Q: The target is the ribonuclease P protein component from Bacillota.

Target sequence: METLKKNYEFSRVYRKGKYFSGQYLTINVLENIYGYSRIGISVSKKAYKSSVKRNLYRRRIKEIVRTGCFNLKQGYDLIFVVKKTEQIPPYREIEKEIIDLLEKAKLILKNEENNNQVD

Starting minibinder: HPPFAGIGPEIDEDGNMVGKGLEPLSLEALKMLRDEWKRRLKEVKDEKEKKNIRQFIEHLEILIDFLEEQQ

Co-folded model of the target and the binder:
């Protein structure tokens, strides 16, 4: 899984990309010129003061994206931003919202049976 | 005369919020823009328009927070 690394890469996505907001997360999406997608995960101290909680949340998002039951469209820079909530939501709630946001952004690829276009 | 004329919530053809006009803005300009839209939100009556403004403010807050953490 490729990741965003430099500050200017995050800044560019925030400034130029599309924005999709959910209950627990937002995603920011910007088409890139590469043949693959790059992922960033932002969990600020304003969202969760505890570094243990921030790292737990970050690991859960990484796991969902890496092991999720979906085909992620390639060629996009994508940032997950965690919102401040009273408690970290259950893993399944985070997963459901990630899928919903990715579908809304049209980043989920359908299975090959959707190929009537060959004709 | 507003310093940020034409910079606000933008919705694309699919109904999704898009960043527009934010690329040249400094951290301080982004904070001024956010505060201006917070003031405008108080005067807006239409609920759909309020929702769009709130989402735009949320987006500005995310970018502002990111830039502040880099200082």
């Amino acid at each position: 899984m490729e990741t965003l690394k430099k500050n200017y890469e995050f800044s560019r996505v925030y400034r130029k990309g599309k924005y999709f907001s959910g209950q627990y997360l937002t995603i920011n999406v910007l088409e890139n010129i590469y043949g693959y997608s790059r992922i960033g995960i932002s969990v600020s101290k304003k969202a969760y003061k505890s570094s243990v909680k921030r790292n737990l949340y970050r690991r859960r998002i990484k796991e969902i994206v890496r092991t999720g039951c979906f085909n992620l469209k390639q060629g996009y820079d994508l940032i997950f931003v965690v919102k401040k909530t009273e408690q970290i939501p259950p893993y399944r709630e985070i997963e459901k919202e990630i899928i919903d946001l990715l579908e809304k952004a049209k980043l989920i690829l359908k299975n090959e049976e959707n190929n009537n276009q060959v004709d | 005369h507003p310093p940020f004329a034409g910079i606000g919530p933008e919705i694309d053809e699919d109904g999704n919020m898009v960043g527009k006009g934010l690329e040249p803005l400094s951290l301080e300009a982004l904070k001024m823009l956010r505060d201006e839209w917070k003031r405008r939100l108080k005067e807006v009556k239409d609920e759909k328009e309020k929702k769009n403004i709130r989402q735009f403010i949320e987006h500005l807050e995310i970018l502002i927070d990111f830039l502040e953490e880099q200082q």

A: All structures and binding outcomes here are computed predictions, not measurements.

Q: What happens when the binder takes L22Y and Q55R?

A: The pair is predicted to impair binding severely. Originally, loop residue L22 rests against target R15 and hydrogen-bonds to it through the backbone, while Q55 in helix 2 grazes target Y19. The mutant cannot be placed reliably on the target, so contacts offer no explanation. The starting design remains the current lead.

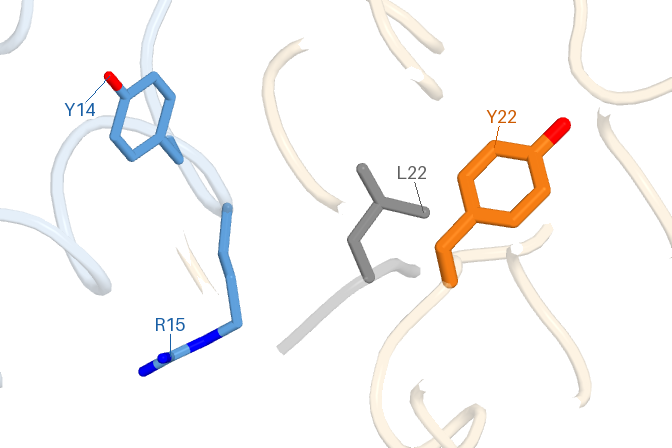
L22Y near target Y14 and R15, with the old side chain gray, the new one orange and target residues blue. Only one of the repeated predictions is pictured each time, with dashes for its possible hydrogen bonds; the text follows the consensus of the predictions, so the two can differ.

Q: What about M17P and P24D in the loop?

A: Together they are predicted to improve binding, and both are carried forward. Like methionine, P17 lies against target Y19 and shares a backbone hydrogen bond with it. Position 24 still only brushes target R15, but binder V18 now meets target K18. Proline may stiffen the loop, and aspartate may suit the positive surroundings, though their effects cannot be separated.

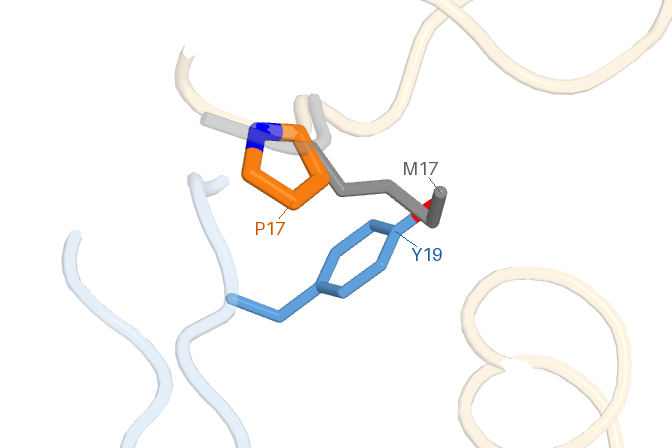
M17P beside target Y19.

Q: How do Q55L and H59N in helix 2 fare?

A: This step is predicted to improve binding and becomes the current lead. L55 settles against target Y19, which glutamine hardly reached, plausibly because leucine suits an aromatic face. N59 gives up histidine's packing on target Y14 but keeps the hydrogen bonds to that residue's backbone and to target N28. Binder E69 also gains contacts with target S44 and K45. Neither mutation earns the credit alone.

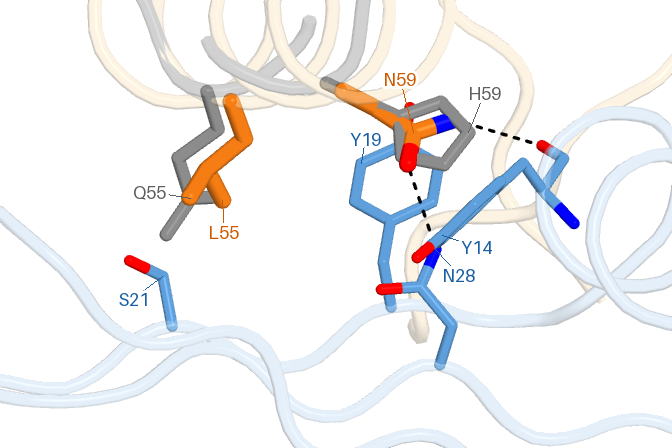
H59N and Q55L among target Y14, Y19, S21 and N28.

Q: And D12K with E69Y?

A: They are predicted to impair binding sharply and are dropped. Loop residue D12 had a salt bridge with target K18, and E69 in helix 2 touched target S44 and bonded to the K45 backbone. The binder now sits differently, with K12 bonding to the backbone of target R15 and Y69 against target R58. Placing a positive charge near target K18 may contribute to the shift.

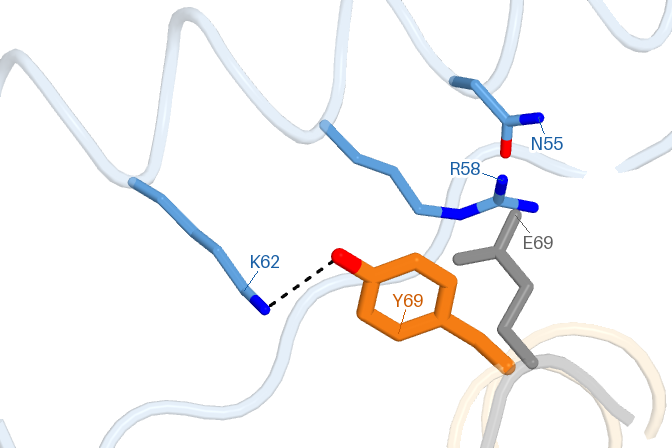
E69Y near target N55, R58 and K62, with the old binder laid onto the new pose.

Q: What do the loop mutations F4W and G19A do?

A: They are predicted to improve binding, so both join the current lead. A19 keeps glycine's backbone hydrogen bond with target G17 and adds packing against target R15 and K16, suggesting that its methyl group fills a small gap. The salt bridge from binder D14 to target K106, present at the start, also reappears. Position 4 has no lasting target contact before or after, though an indirect contribution is possible.

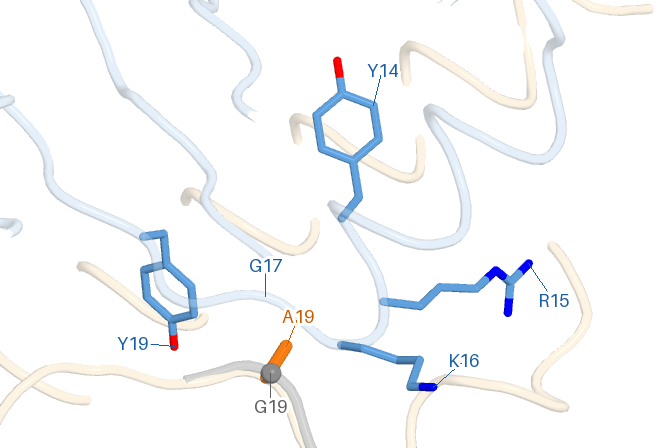
G19A beside target Y14, R15, K16, G17 and Y19.

Q: Suppose the binder takes N16V and Q70I?

A: Predicted binding is about the same, and neither is kept. In the loop, V16 retains contact with target F20 and adds target K18. In helix 2, I70 still touches target N7 but cannot supply glutamine's hydrogen bond. The gain and loss may cancel, or both may be minor.

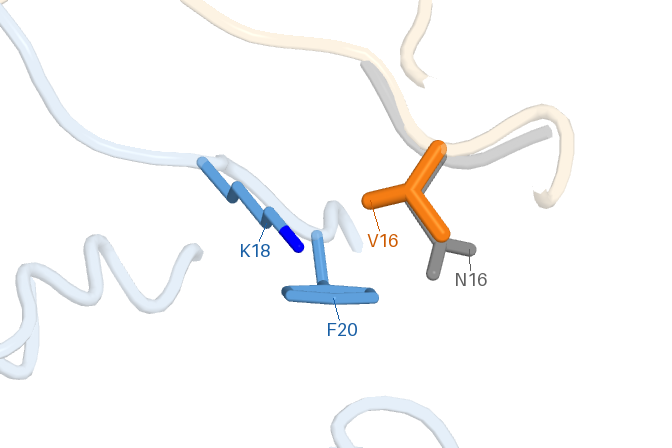
N16V beside target K18 and F20.

Q: What comes of P17D and E23W in the loop?

A: This pair is predicted to impair binding greatly and is discarded. D17 preserves proline's contacts with target Y19. W23 still leans on target K16, but glutamate's salt bridge to it disappears, along with the backbone hydrogen bond to target R15. Binder D14 also parts from target K106. A bulky ring may unsettle the loop along this basic patch, although D17 could share the blame.

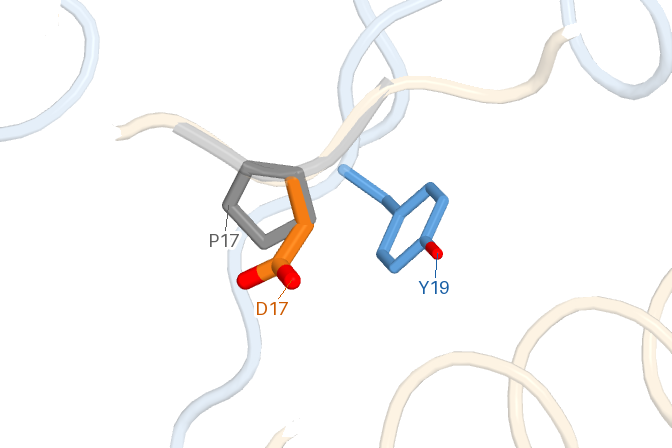
P17D beside target Y19.

Q: How about P17L with V18W?

A: These loop mutations are predicted to impair binding, so the current lead stands. L17 keeps the backbone bond with target Y19 but stops packing against it, while W18 touches target K18 as valine did. Binder A19 loses contact with target R15, and binder E69 with target S44. The added bulk may disturb how the binder sits.

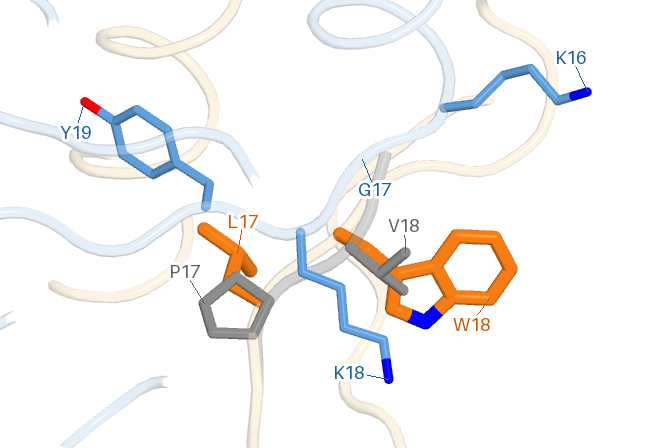
V18W and P17L along target K16, G17, K18 and Y19.

Q: And P17G with N59H?

A: Binding is predicted to stay roughly level, and the pair is not adopted. G17 holds the backbone bond with target Y19 without proline's packing. Histidine at 59 keeps the hydrogen bonds and recovers its contact with target Y14, which may compensate.

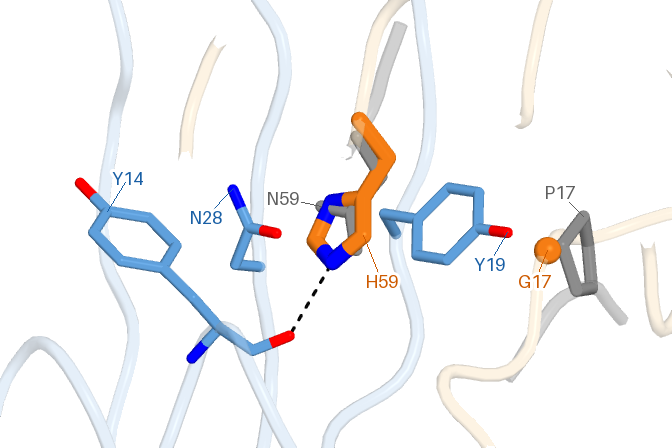
N59H and P17G near target Y14, Y19 and N28.

Q: What is the effect of L22W and I62Y?

A: Little changes in predicted binding, so the current lead stays. W22 reproduces leucine's contacts with target R15, and Y62 in helix 2 covers target Y14, T26 and V81 as isoleucine did. Both sites seem to accept large rings. Elsewhere, binder D14 loses its salt bridge, L55 its packing on target Y19, and N59 its bond to the target Y14 backbone, suggesting that none is indispensable.

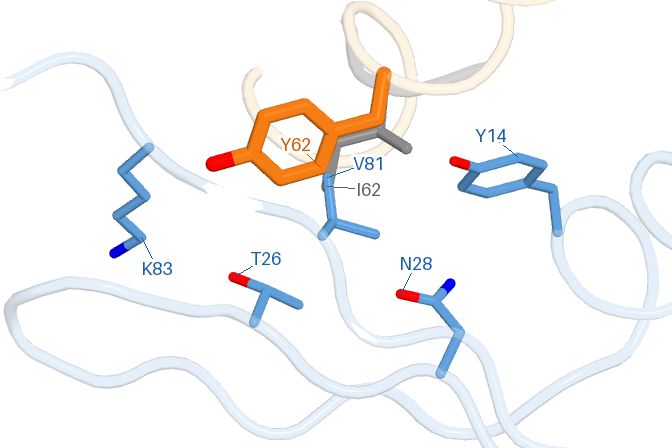
I62Y among target Y14, T26, N28, V81 and K83.

Q: What follows from L67P and E69V in helix 2?

A: The step is predicted to impair binding and is set aside. Position 67 only skims the target before and after, while V69 lacks glutamate's contacts with target S44 and K45. Binder E68 leaves target K46 for N7 and S11, binder F66 loses target S11, and binder Q70 loses its hydrogen bond to target N7. Proline, lacking a backbone NH, probably distorts the end of the helix.

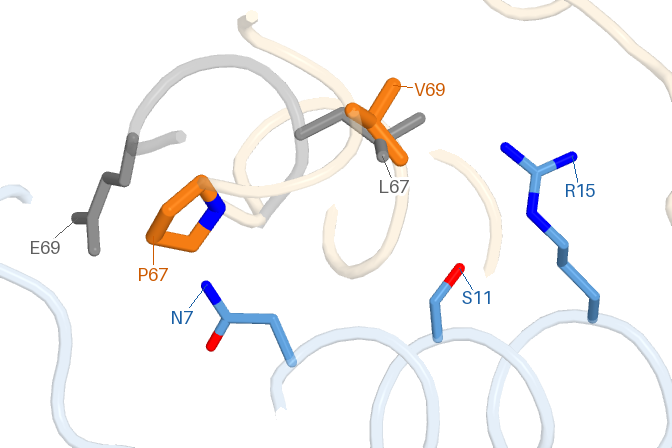
E69V and L67P near target N7, S11 and R15, with the old binder laid onto the new pose.

Q: How does the binder respond to L63Q and E68A?

A: These helix 2 mutations are predicted to impair binding, and neither is retained. Q63 keeps leucine's contacts with target Y14 and R15 and bonds to the Y14 backbone, while binder N59 loses its own bond there. A68 gives up the salt bridge to target K46. The cost could come from that missing charge pair or from putting a polar group in leucine's place.

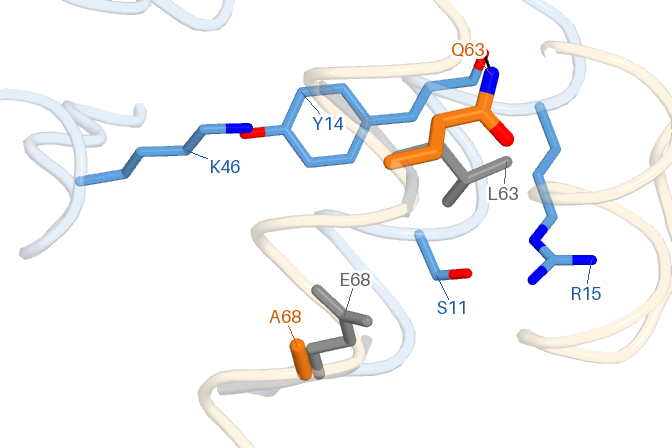
L63Q and E68A near target S11, Y14, R15 and K46.

Q: What about I11V and K20S in the loop?

A: They leave predicted binding essentially unchanged and are not carried forward. Neither residue at binder position 11 holds a steady contact, and position 20 only grazes target R15 either way, which fits a peripheral role for both.

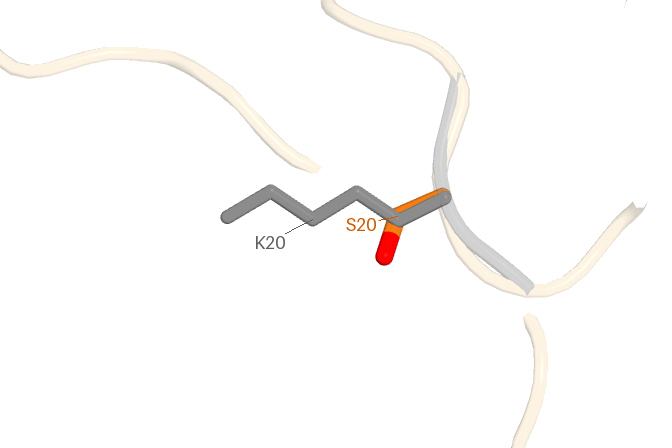
K20S, with no target residue close enough to be drawn.

Q: And P17L paired with E69L?

A: No clear change in binding is predicted, so the current lead holds. Here L17 keeps both the backbone bond and the packing with target Y19, although binder L55 slips off that ring. L69 abandons target S44 and K45, so those contacts appear dispensable. Leucine's tolerance here hints that V18W mattered in the earlier P17L step.

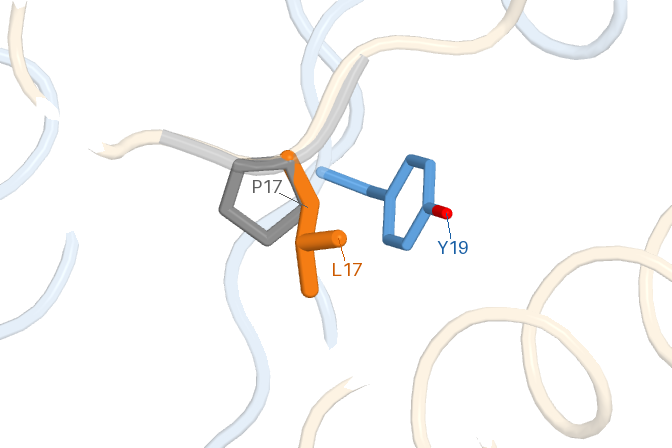
P17L beside target Y19.

Q: What do L25Y and F56I bring?

A: They are predicted to impair binding heavily and are rejected. Loop residue 25 keeps its backbone bond to target R15, and position 56 in helix 2 loses a faint touch on target Y19. Binder E58 and I62 now engage that tyrosine, while binder N59 and E69 lose their bonds to the target backbone. These shifts hardly explain so large a drop; the binder's own packing may be disturbed.

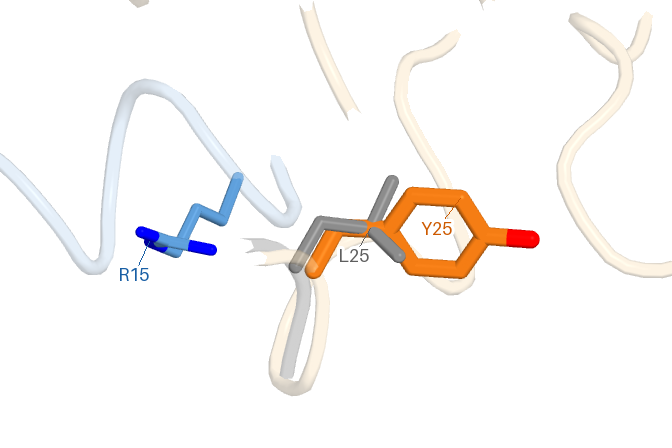
L25Y beside target R15.

Q: How do A19S and E23D turn out?

A: Predicted binding is much the same, and the current lead is retained. S19 keeps alanine's contacts and adds a hydrogen bond to the target Y14 backbone, while binder N59 loses its bond there and binder L55 leaves target Y19. The shorter D23 loses the salt bridge to target K16 but preserves the packing and the backbone bond to target R15, so that bridge seems optional.

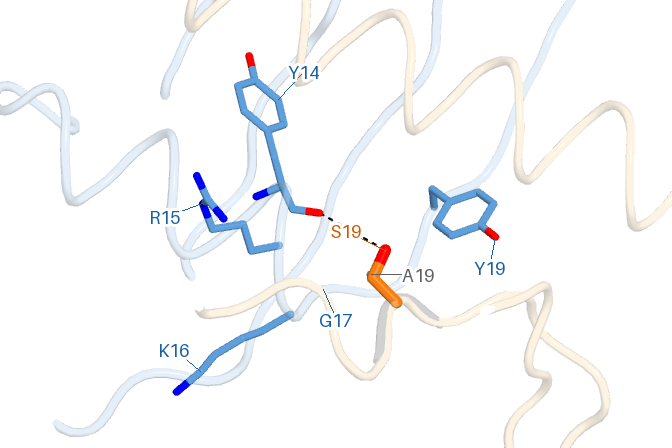
A19S beside target Y14, R15, K16, G17 and Y19.

Q: What happens with P17T and L30M?

A: The combination is predicted to impair binding and is not kept. T17 retains proline's contacts and adds a hydrogen bond to the backbone of target Y19. Position 30 in helix 1 still scarcely reaches target R15. Binder N59 loses its bond to target Y14, but that also occurs in neutral steps, so the contacts leave this result unexplained.

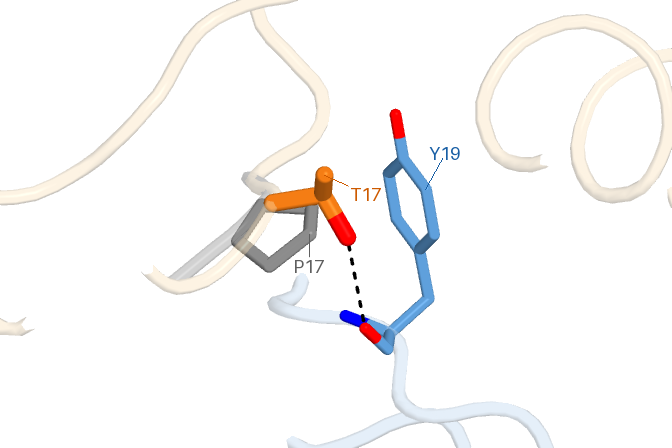
P17T beside target Y19.

Q: Which design comes out best overall?

A: The current lead, carrying F4W, M17P, G19A, P24D, Q55L and H59N. These mutations together are predicted to improve binding greatly over the start, and the interface is modelled with confidence.

Final sequence: HPPWAGIGPEIDEDGNPVAKGLEDLSLEALKMLRDEWKRRLKEVKDEKEKKNIRLFIENLEILIDFLEEQQ

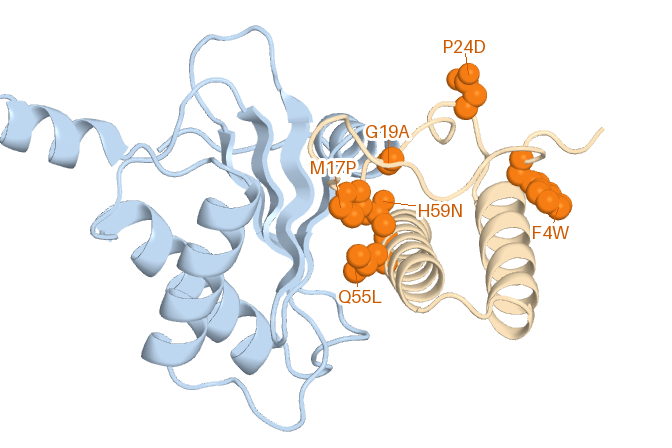
The whole final complex, with the target pale blue, the binder pale orange and side chains that differ from the start as orange spheres.

Q: So what does this target want from a binder?

A: The predictions favor a loop that pairs its backbone with target G17 and Y19. On the binder, that goes with a small side chain at 19, alanine or serine, and proline at 17, though glycine and leucine can be tolerated there. Binder positions 22, 23 and 25 offer their backbones to target R15, while acidic D12, D14 and E23 face target lysines.

In helix 2, they favor hydrophobic side chains at 62, 63 and 66 around target Y14, leucine at 55 beside target Y19, and asparagine or histidine at 59 to bond with target N28. Binder E58 pairs with target K83, and binder D65 and E68 with target K46.

Because the mutations come in pairs, the warnings are tentative. The predictions disfavor designs with a positive charge at binder position 12, tryptophan at 18 or 23, proline at 67, or a polar 63 combined with an uncharged 68. They also disfavor L22Y with Q55R, L25Y with F56I, and P17T with L30M, where even an added hydrogen bond accompanies weaker predicted binding.